What a nanobody needs to hold a cyclic-phosphate processing receiver domain

The target is the cyclic-phosphate processing receiver domain-containing protein from Erysipelotrichales, and the sequence shown may be one domain of it.

Target sequence: MKKIFVDDKRTFSAAKKYGYNCVRTYQQCITLLSVFKDIDAINLDYDLGGEETGLDILIYMKQNNIKVREIYIHSTHLEGVKEMEKFIKYNFKDVDYLYCPYSE

Starting nanobody, numbered sequentially along the chain: QVQLQESGGGSVQAGGSLKLSCAASGRIRSIDDIGWFRQAPGQDREFVATIDSGGSTAYADSVKGRFTISRDNAKNTGYLQMNSLKPEDTAVYYCAALVRLRGTPSPPKTYWGQGTQVTVSS

Folding the sequences together gives this model.
């Protein structure tokens, strides 16, 4: 089961219980995506503390044909979430998507 | 244009320690991230640890507290210190590096090592 959770600050306790591989940065997430290429789920924040955002992760996934079954967004950055949702709707049409901003 | 060379694998008894190295060479401008992954016979490849250029680390739950990832940017080398080894740590260990090449604006690309065997006997 290959699941990726990315957040620069949030505790990973809940995500680890659900079997997520948890990383803090865009670069770490890209490494895992490039290694696995076919994943069951990804759960994204928008603001990752650096230049790149959760939207940049989605762009990487599309450009590199990363296979994903489920996409979650847990960010509270409303404008960034809107951008990511638009990208998902246009580029990941057969992927299950859920916005889940609850802190765990 | 980029080669990764793993070293430091071998056989050790349970409770023992090993230190893996991953030296990158070639047309390297910078390394955005270095990661270790492992694969045991008949199993899928699994994430072990990663360290980015700023020193931020992440670990698989199964190795946290026992393994320590580090890097030496001047040598373009990553390290994995593995302590308190268990038989279930037996696998081929692969390093991967997210590399920005010299002389090109291209996005960074991931390169792989050939793998090094780690065997932990009870």
């Amino acid at each position: 089961m290959k699941k990726i959770f990315v957040d620069d600050k949030r505790t990973f306790s809940a995500a680890k219980k659900y079997g997520y591989n948890c990383v803090r940065t865009y670069q770490q997430c890209i490494t895992l995506l490039s290694v696995f290429k076919d994943i069951d789920a990804i759960n994204l924040d928008y603001d990752l503390g650096g230049e790149e955002t959760g939207l940049d992760i989605l762009i990487y996934m599309k450009q590199n044909n990363i296979k994903v079954r489920e996409i979650y967004i847990h960010s509270t950055h409303l404008e960034g979430v809107k951008e990511m949702e638009k990208f998902i709707k246009y580029n990941f049409k057969d992927v299950d998507y859920l916005y889940c901003p609850y802190s765990e | 244009q980029v080669q990764l060379q793993e070293s430091g694998g071998g056989s050790v008894q349970a409770g023992g320690s090993l230190k893996l190295s991953c030296a990158a060479s070639g047309r390297i401008r910078s390394i955005d991230d270095i990661g270790w992954f492992r694969q045991a016979p008949g199993q899928d490849r699994e994430f072990v640890a990663t360290i980015d250029s700023g020193g931020s680390t992440a670990y698989a739950d199964s190795v946290k507290g026992r393994f320590t990832i580090s890097r030496d940017n001047a040598k373009n080398t990553g390290y994995l210190q593995m302590n308190s080894l268990k038989p279930e740590d037996t696998a081929v260990y692969y390093c991967a590096a997210l590399v920005r090449l010299r002389g090109t604006p291209s996005p960074p690309k991931t390169y792989w090592g050939q793998g090094t065997q780690v065997t932990v006997s009870s």

Every structure and every outcome discussed here comes from computation, not from a laboratory measurement.

Problem: Is G55D likely to strengthen binding? The change is in CDR2 of the nanobody, where a glycine gives way to an acidic residue.

Solution: Yes, likely; predicted binding improves, and G55D joins the working design. Yet neither Gly55 nor Asp55 has a steady contact with the target. What changes is next door: the binder's Asp52 now also packs against the target's Gln27, and Ser53 gains a hydrogen bond to the same residue. Glycine is the most flexible amino acid, so perhaps a side chain here steadies the loop, but the contacts don't prove it.

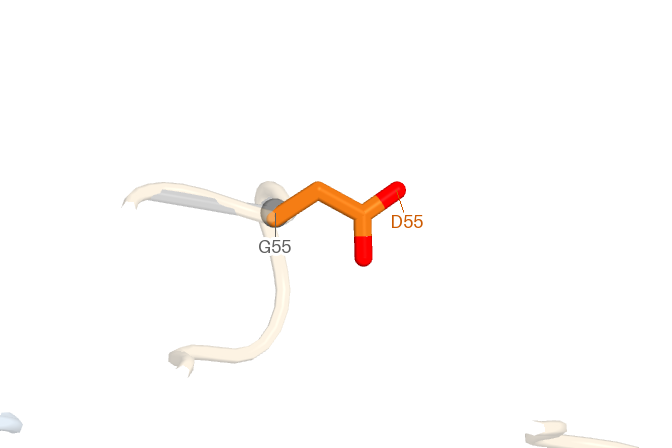
Close-up of G55D, with the old side chain gray and the new one orange; no residue of the target, blue in these close-ups, is near enough to be drawn. Here and below, any dashes link polar atoms that lie close in one sampled model; the text counts only contacts that most of the models share.

Problem: Consider D33T together with D52Q, the first in CDR1 and the second in CDR2. Does the pair raise, lower, or preserve binding to the target?

Solution: It lowers it, and by a large margin in the prediction. In the working design, Asp33 packs against the target's Gln27, Gln28 and Thr31 and hydrogen-bonds to Thr31, while Asp52 hydrogen-bonds to Thr25 and packs against Gln27. With both changed, the model can't place the nanobody reliably, so there are no new contacts to read. Both changes remove a negative charge, which may matter, but the pair doesn't tell us which one does the harm. The working design stays as it was.

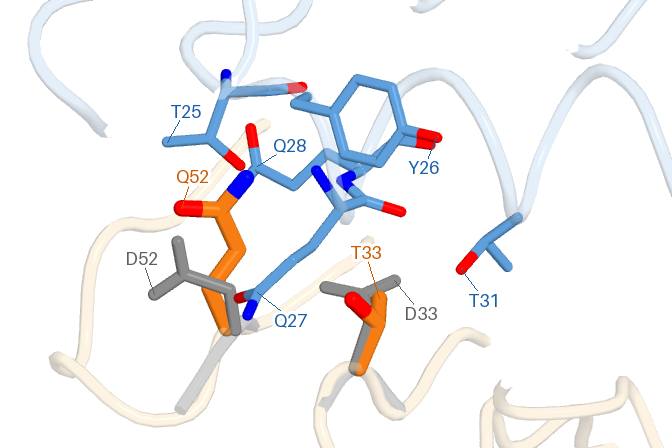
Close-up of D33T and D52Q laid onto the earlier pose, near the target's Thr25, Gln27, Gln28 and Thr31.

Problem: Is the set D32S, T50Q, T57F and Y59E deleterious to binding of the target? Position 32 is in CDR1, and the other three are in CDR2.

Solution: Yes, deleterious, with a large predicted loss. Before the changes, Asp32 packs against the target's Gln27 and Thr50 against Gln28. Thr57 only grazes Arg24 and Gln28, and Tyr59 only grazes Lys16. Afterwards the modelled complex has no dependable arrangement. The set alters size, charge and aromaticity all at once, so no single change can be blamed, and the working design is kept.

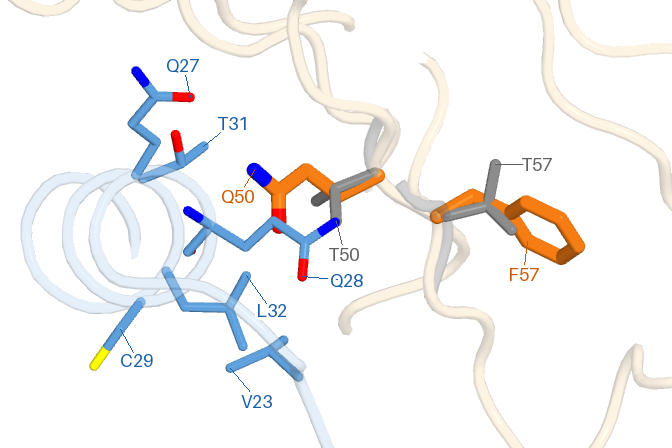
Close-up of T50Q and T57F laid onto the earlier pose, near the target's Val23, Gln27, Gln28 and Thr31.

Problem: Say we engineered D32T, D33E, T50W and L98D into the binder, touching all three CDRs. Gain, loss, or no real change in binding?

Solution: Loss, and a large one by prediction. Asp32, Asp33 and Thr50 lie against the target's Gln27 and Gln28, with Asp33 also reaching Thr31, while Leu98 in CDR3 packs against Ile30. The new complex can't be positioned with any confidence. One plausible contributor is L98D, which sets a charged side chain where a greasy one met the target's greasy Ile30. Still, four changes arrive together, and their effects can't be separated. The working design is unchanged.

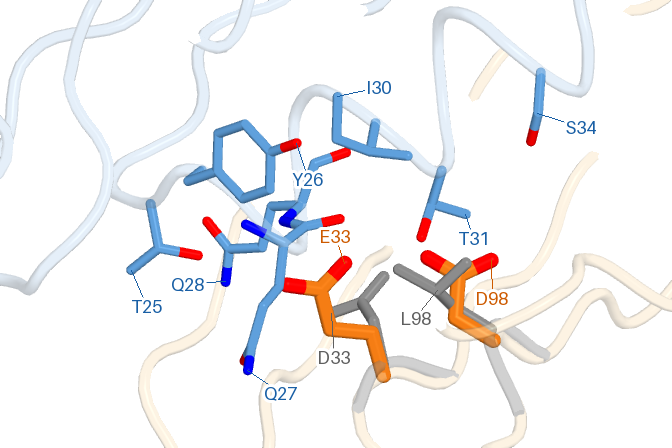
Close-up of D33E and L98D laid onto the earlier pose, near the target's Gln27, Gln28, Ile30 and Thr31.

Problem: Would D52E and T110I, one in CDR2 and one in CDR3, help or hurt the interaction with the target?

Solution: Hurt, and badly, according to the prediction. Asp52 hydrogen-bonds to the target's Thr25 and packs against Gln27; Thr110 hydrogen-bonds to Ser34 and packs against it. The model finds no trustworthy pose for the altered pair. Glutamate keeps the negative charge but is longer, and isoleucine can't form a side-chain hydrogen bond, so either change could be at fault. We go on with the working design as it stands.

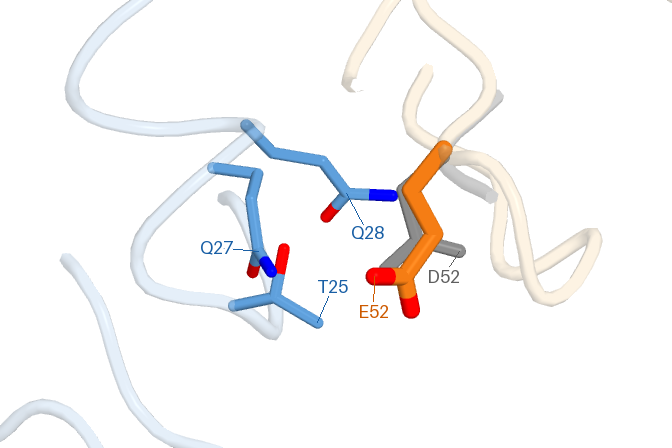
Close-up of D52E, near the target's Thr25, Gln27 and Gln28.

Problem: Is L98R likely to strengthen binding? This is a single change in CDR3, from a greasy side chain to a long, positively charged one.

Solution: No, it probably weakens it, and the predicted drop is large. Leu98 packs against the target's Ile30, and once arginine replaces it the model loses its grip on how the two proteins meet. Because this change is alone, the loss belongs to it. The likely reason is polarity: a charged group is a poor partner for isoleucine. The working design keeps Leu98.

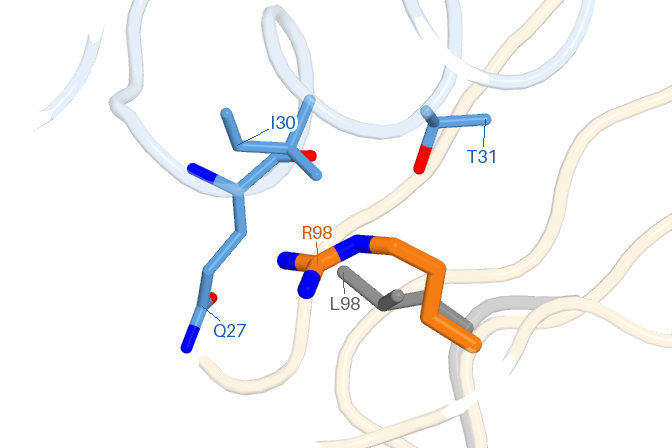
Close-up of L98R, near the target's Gln27, Ile30 and Thr31.

Problem: Consider S53I, a single change in CDR2 that swaps a small polar residue for a bulkier, greasy one. Does it raise, lower, or preserve binding to the target?

Solution: It lowers it, again by a wide predicted margin. In the working design, Ser53 hydrogen-bonds to the target's Gln27. Isoleucine has no polar side-chain group to offer and takes up more room, and either difference may explain why no reliable complex is modelled. The working design keeps its serine.

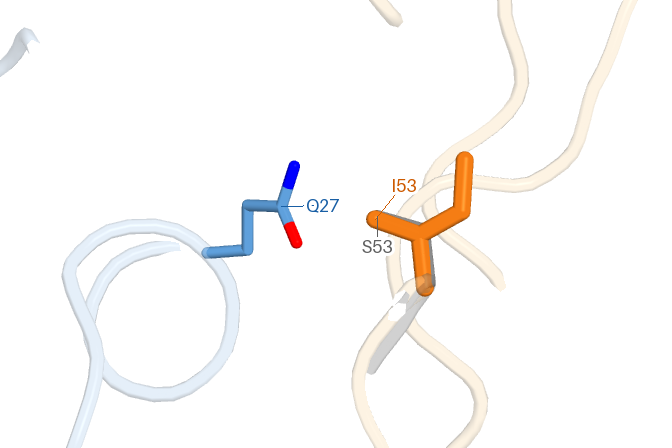
Close-up of S53I laid onto the earlier pose, near the target's Gln27.

Problem: Is the pair D33N and S56V deleterious to binding of the target? The first is in CDR1, the second in CDR2.

Solution: No; it is advantageous in the prediction, and both changes enter the working design. Asn33 still packs against the target's Gln27 and Gln28 and hydrogen-bonds to Thr31, though it no longer packs on Thr31. Val56 keeps the backbone hydrogen bond to Gln28 that Ser56 made, and adds packing against Arg24 and Thr25. Leu98 also gains Gln27. There are costs: Phe37 loses Thr31, Asp52 loses its packing on Gln27, and Ser53 loses its hydrogen bond there. Valine's larger greasy surface may account for the new packing, but the pair shares the credit.

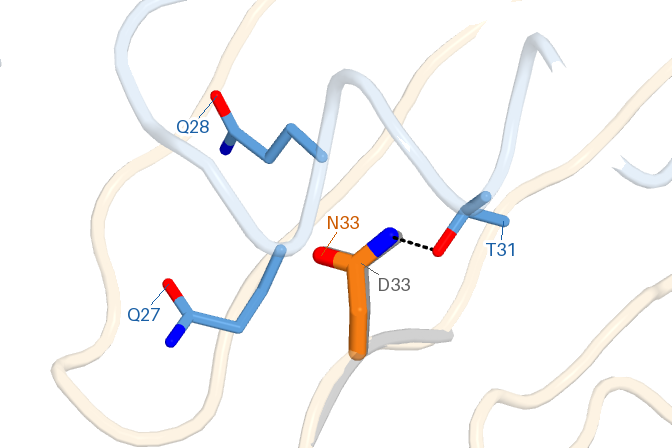
Close-up of D33N, near the target's Gln27, Gln28 and Thr31.

Problem: Say we engineered R102A into the binder, trimming a long charged side chain in CDR3 down to a small one. Gain, loss, or no real change in binding?

Solution: No real change is predicted. Arg102 has no steady contact with the target, and neither does Ala102. Removing a side chain that isn't touching the target would be expected to matter little, and that is what the model shows. The change isn't carried forward, so the working design still has Arg102.

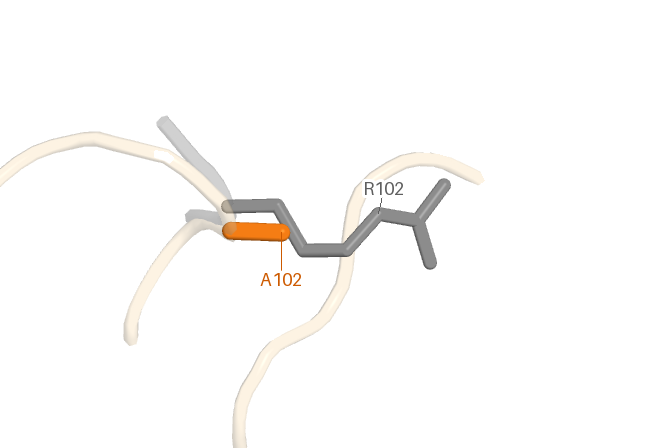
Close-up of R102A, with no target residue near enough to be drawn.

Problem: Would D52S and T110Q, in CDR2 and CDR3, help or hurt the interaction with the target?

Solution: Hurt, by prediction, though here the model does still produce a complex we can read. Asp52 hydrogen-bonds to the target's Thr25; Ser52 merely brushes Thr25, Gln27 and Gln28. Gln110, by contrast, holds on to Ser34 and adds packing and a hydrogen bond at Thr31, and Phe37 packs on Thr31 too. So contacts are gained at one end and lost at the other. The loss at position 52, where serine is smaller and uncharged, may outweigh the gains, but the two changes were not separated. The working design stays.

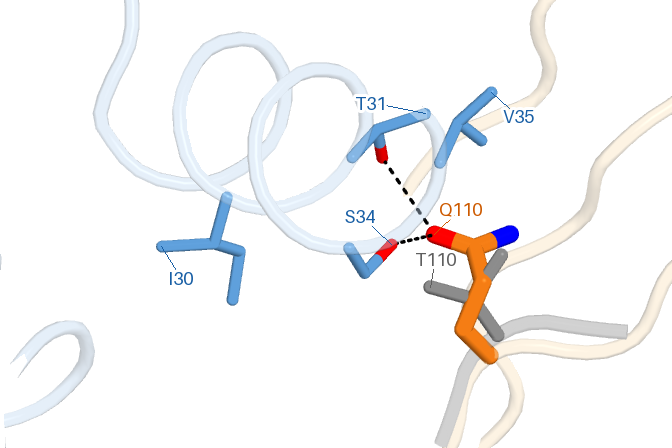
Close-up of T110Q, near the target's Ile30, Thr31, Ser34 and Val35.

Problem: Is the set N33D, P105S, S106L and T110P likely to strengthen binding? It returns position 33 in CDR1 to aspartate and makes three changes in CDR3.

Solution: Yes, likely; predicted binding improves, and all four changes join the working design. Asp33 keeps its hydrogen bond to the target's Thr31 and packs there again, as well as on Gln27 and Gln28. Pro110 still packs on Ser34 but gives up threonine's hydrogen bond. Positions 105 and 106 have no steady contact with the target before or after. Elsewhere, Phe37 regains Thr31, Asp52 regains Gln27, and Thr50 trades packing on Gln28 for a hydrogen bond to it. The contacts don't say which change deserves the credit.

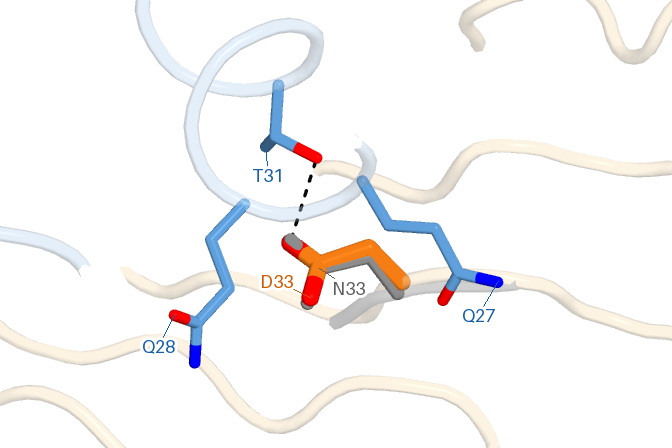
Close-up of N33D, near the target's Gln27, Gln28 and Thr31.

Problem: Consider D52Q, this time on its own in CDR2. Does it raise, lower, or preserve binding to the target?

Solution: It lowers it, with a large predicted loss. Asp52 hydrogen-bonds to the target's Thr25 and packs against Gln27, and with glutamine there the model offers no pose worth trusting. No other change shares the blame this time. Glutamine is polar but longer and uncharged, so the site probably wants aspartate's charge, its short length, or both. Asp52 remains in the working design.

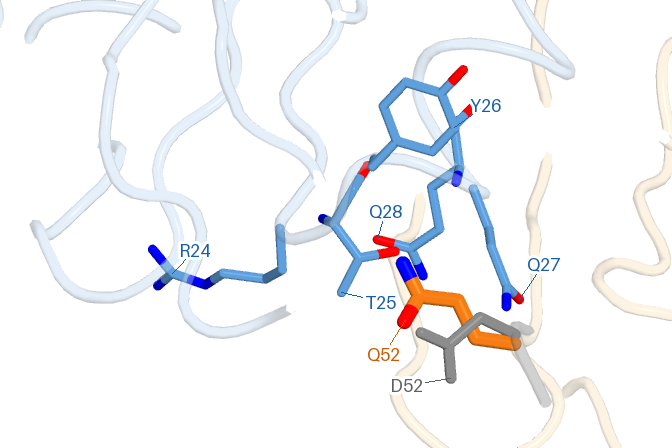
Close-up of D52Q laid onto the earlier pose, near the target's Arg24, Thr25, Gln27 and Gln28.

Problem: Is the pair T50D and I51F, neighbours in CDR2, deleterious to binding of the target?

Solution: Yes, deleterious, and strongly so in the prediction. Thr50 hydrogen-bonds to the target's Gln28, while Ile51 only skims that residue. After the changes, the complex can't be modelled with confidence. One change brings in a charge and the other a bulky aromatic ring; either might disturb a close fit, and the pair can't tell us which. The working design goes on unaltered.

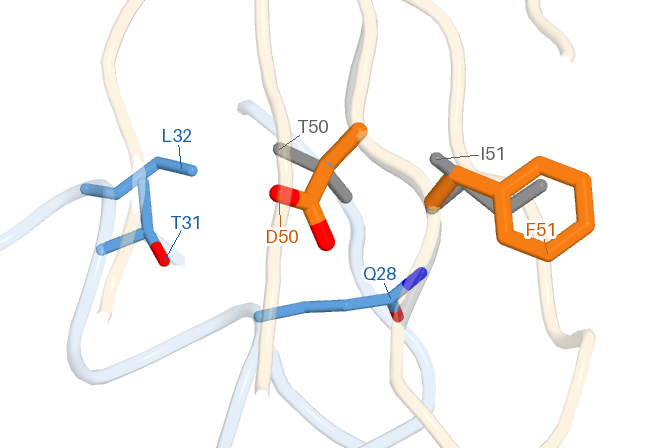
Close-up of T50D and I51F laid onto the earlier pose, near the target's Gln28, Thr31 and Leu32.

Problem: Say we engineered D33R, T50R, S53A and A58G into the binder, one change in CDR1 and three in CDR2. Gain, loss, or no real change in binding?

Solution: Loss, and a large one is predicted. Asp33 and Thr50 contact the target's Gln28, with Asp33 also on Gln27 and Thr31. Ser53 hydrogen-bonds to Gln27 through both backbone and side chain, and Ala58 packs on Val23. None of this can be traced afterwards, because the modelled placement is unreliable. Two large positive side chains replacing smaller residues are a likely burden, though the four effects remain tangled. The working design is retained.

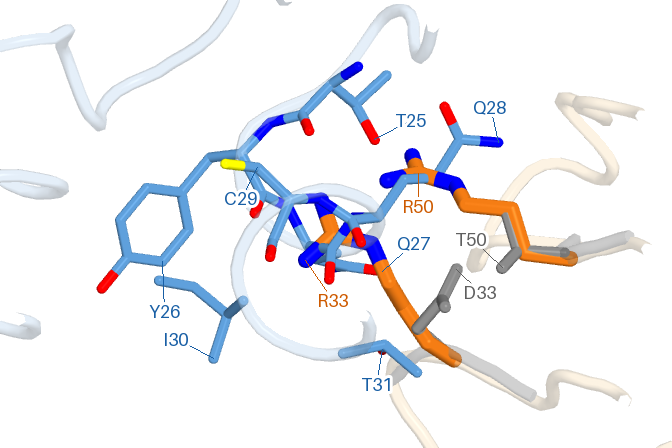
Close-up of D33R and T50R laid onto the earlier pose, near the target's Gln27, Gln28 and Thr31.

Problem: Would D32E, D52E, V56L and L98V, a set of conservative-looking changes across the three CDRs, help or hurt the interaction with the target?

Solution: Hurt, with a large predicted loss, even though many contacts survive. Glu32 still packs on the target's Gln27. Leu56 keeps Arg24 and the backbone hydrogen bond to Gln28 but loses Thr25. Val98 keeps Ile30 and swaps Gln27 for Thr31. Glu52 packs on Thr25 and Gln28 but loses the hydrogen bond to Thr25, and Ser53 loses both of its hydrogen bonds to Gln27. Similar chemistry in a different size may not fit as well, though no one change can be singled out. The working design stands.

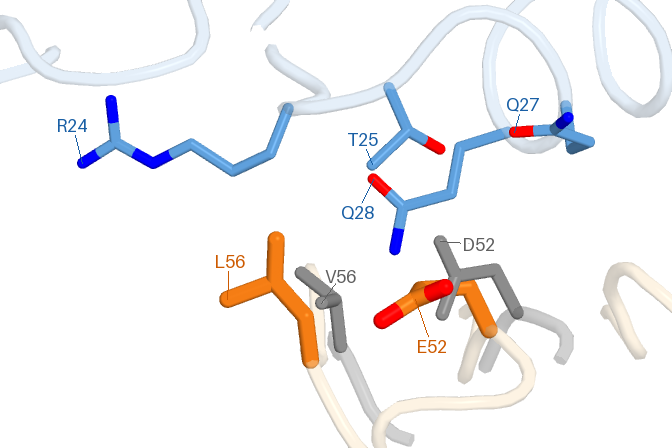
Close-up of D52E and V56L, near the target's Arg24, Thr25, Gln27 and Gln28.

Problem: Is S105R likely to strengthen binding? It puts a long, positively charged side chain in CDR3.

Solution: No, probably neutral. Neither Ser105 nor Arg105 has a steady contact with the target, which fits a prediction of little change. Leu98 does pick up packing on the target's Thr31, but with no visible benefit overall. The working design keeps Ser105.

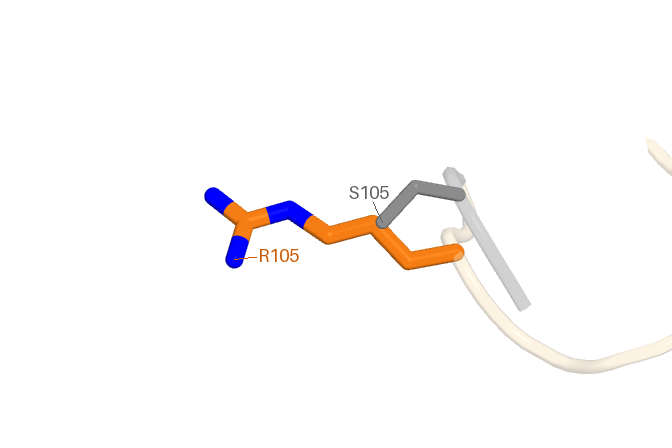
Close-up of S105R, with no target residue near enough to be drawn.

Problem: Consider D33T with T57S, in CDR1 and CDR2. Does the pair raise, lower, or preserve binding to the target?

Solution: It lowers it, by prediction, though the complex can still be modelled. Thr33 keeps the hydrogen bond to the target's Thr31 and the packing on Gln27, but loses its packing on Gln28 and Thr31. Position 57 just grazes Gln28 either way, and Arg45 gains packing on Phe36. The lost packing at position 33 is the likelier cause, though the pair leaves some doubt. The working design keeps Asp33 and Thr57.

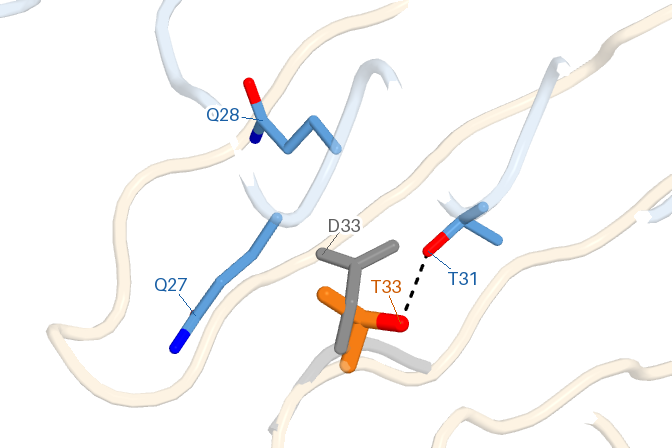
Close-up of D33T, near the target's Gln27, Gln28 and Thr31.

Problem: Is the set D32N, D33T, L98T and P110R, two changes in CDR1 and two in CDR3, deleterious to binding of the target?

Solution: Yes, deleterious, with a large predicted loss. Asp32 and Asp33 pack on the target's Gln27, Leu98 on Gln27 and Ile30, and Pro110 on Ser34. With all four replaced, no solid arrangement emerges from the model. L98T removes greasy surface facing Ile30, which may contribute, but the set can't apportion the damage. The working design is unchanged.

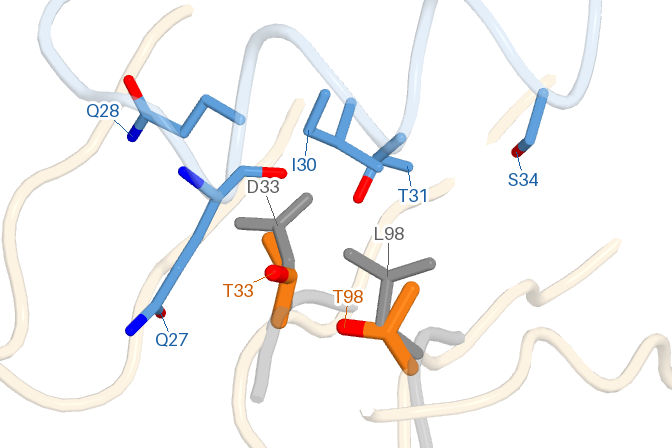
Close-up of D33T and L98T, near the target's Gln27, Ile30, Thr31 and Ser34.

The overall best is therefore the working design as it now stands, with G55D, S56V, P105S, S106L and T110P relative to the start, and its predicted binding is far better than the starting nanobody's.

Final nanobody: QVQLQESGGGSVQAGGSLKLSCAASGRIRSIDDIGWFRQAPGQDREFVATIDSGDVTAYADSVKGRFTISRDNAKNTGYLQMNSLKPEDTAVYYCAALVRLRGTSLPPKPYWGQGTQVTVSS

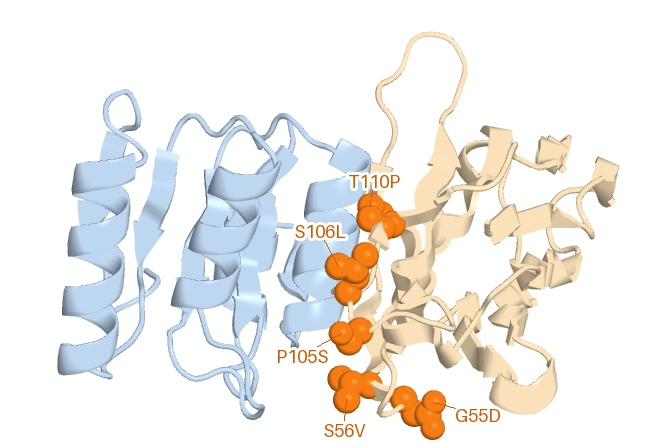
The whole final complex, with the target pale blue, the binder pale orange, and the side chains that differ from the start shown as orange spheres.

What, then, does this target want from a binder? The predictions favor a compact CDR surface laid against the target's stretch from Arg24 to Ser34. Position 52 carries the clearest demand: keep aspartate, since glutamine alone is predicted to be very damaging, and glutamate and serine fare badly in company. Position 98 wants a greasy side chain beside Ile30. Arginine alone fails there, and the sets containing aspartate, threonine or even valine fail too, so leucine is the safe choice.

At position 33, a short acidic or amide side chain suits the target's Gln27, Gln28 and Thr31. Aspartate and asparagine both appear in improved designs, while sets with threonine, glutamate or arginine do worse. At position 53, serine is favored over isoleucine. Its hydrogen bond may not be the whole story, because one improved design loses it. Threonine at position 50 and aspartate at position 32 also look worth keeping, though their replacements were only ever tried in groups.

Valine at position 56 adds packing on Arg24 and Thr25, and proline at position 110 sits acceptably on Ser34, but both arrived with other changes. In the framework, Phe37 and Phe47 supply greasy contacts around Leu32, and Asp61 pairs its charge with Lys16; none of these three was tested. Positions 102 and 105 tolerate change, whereas Asp55 helps without touching the target at all. What the predictions advise against is charge beside Ile30, a longer side chain in place of Asp52, and many simultaneous changes among the residues that hold the interface.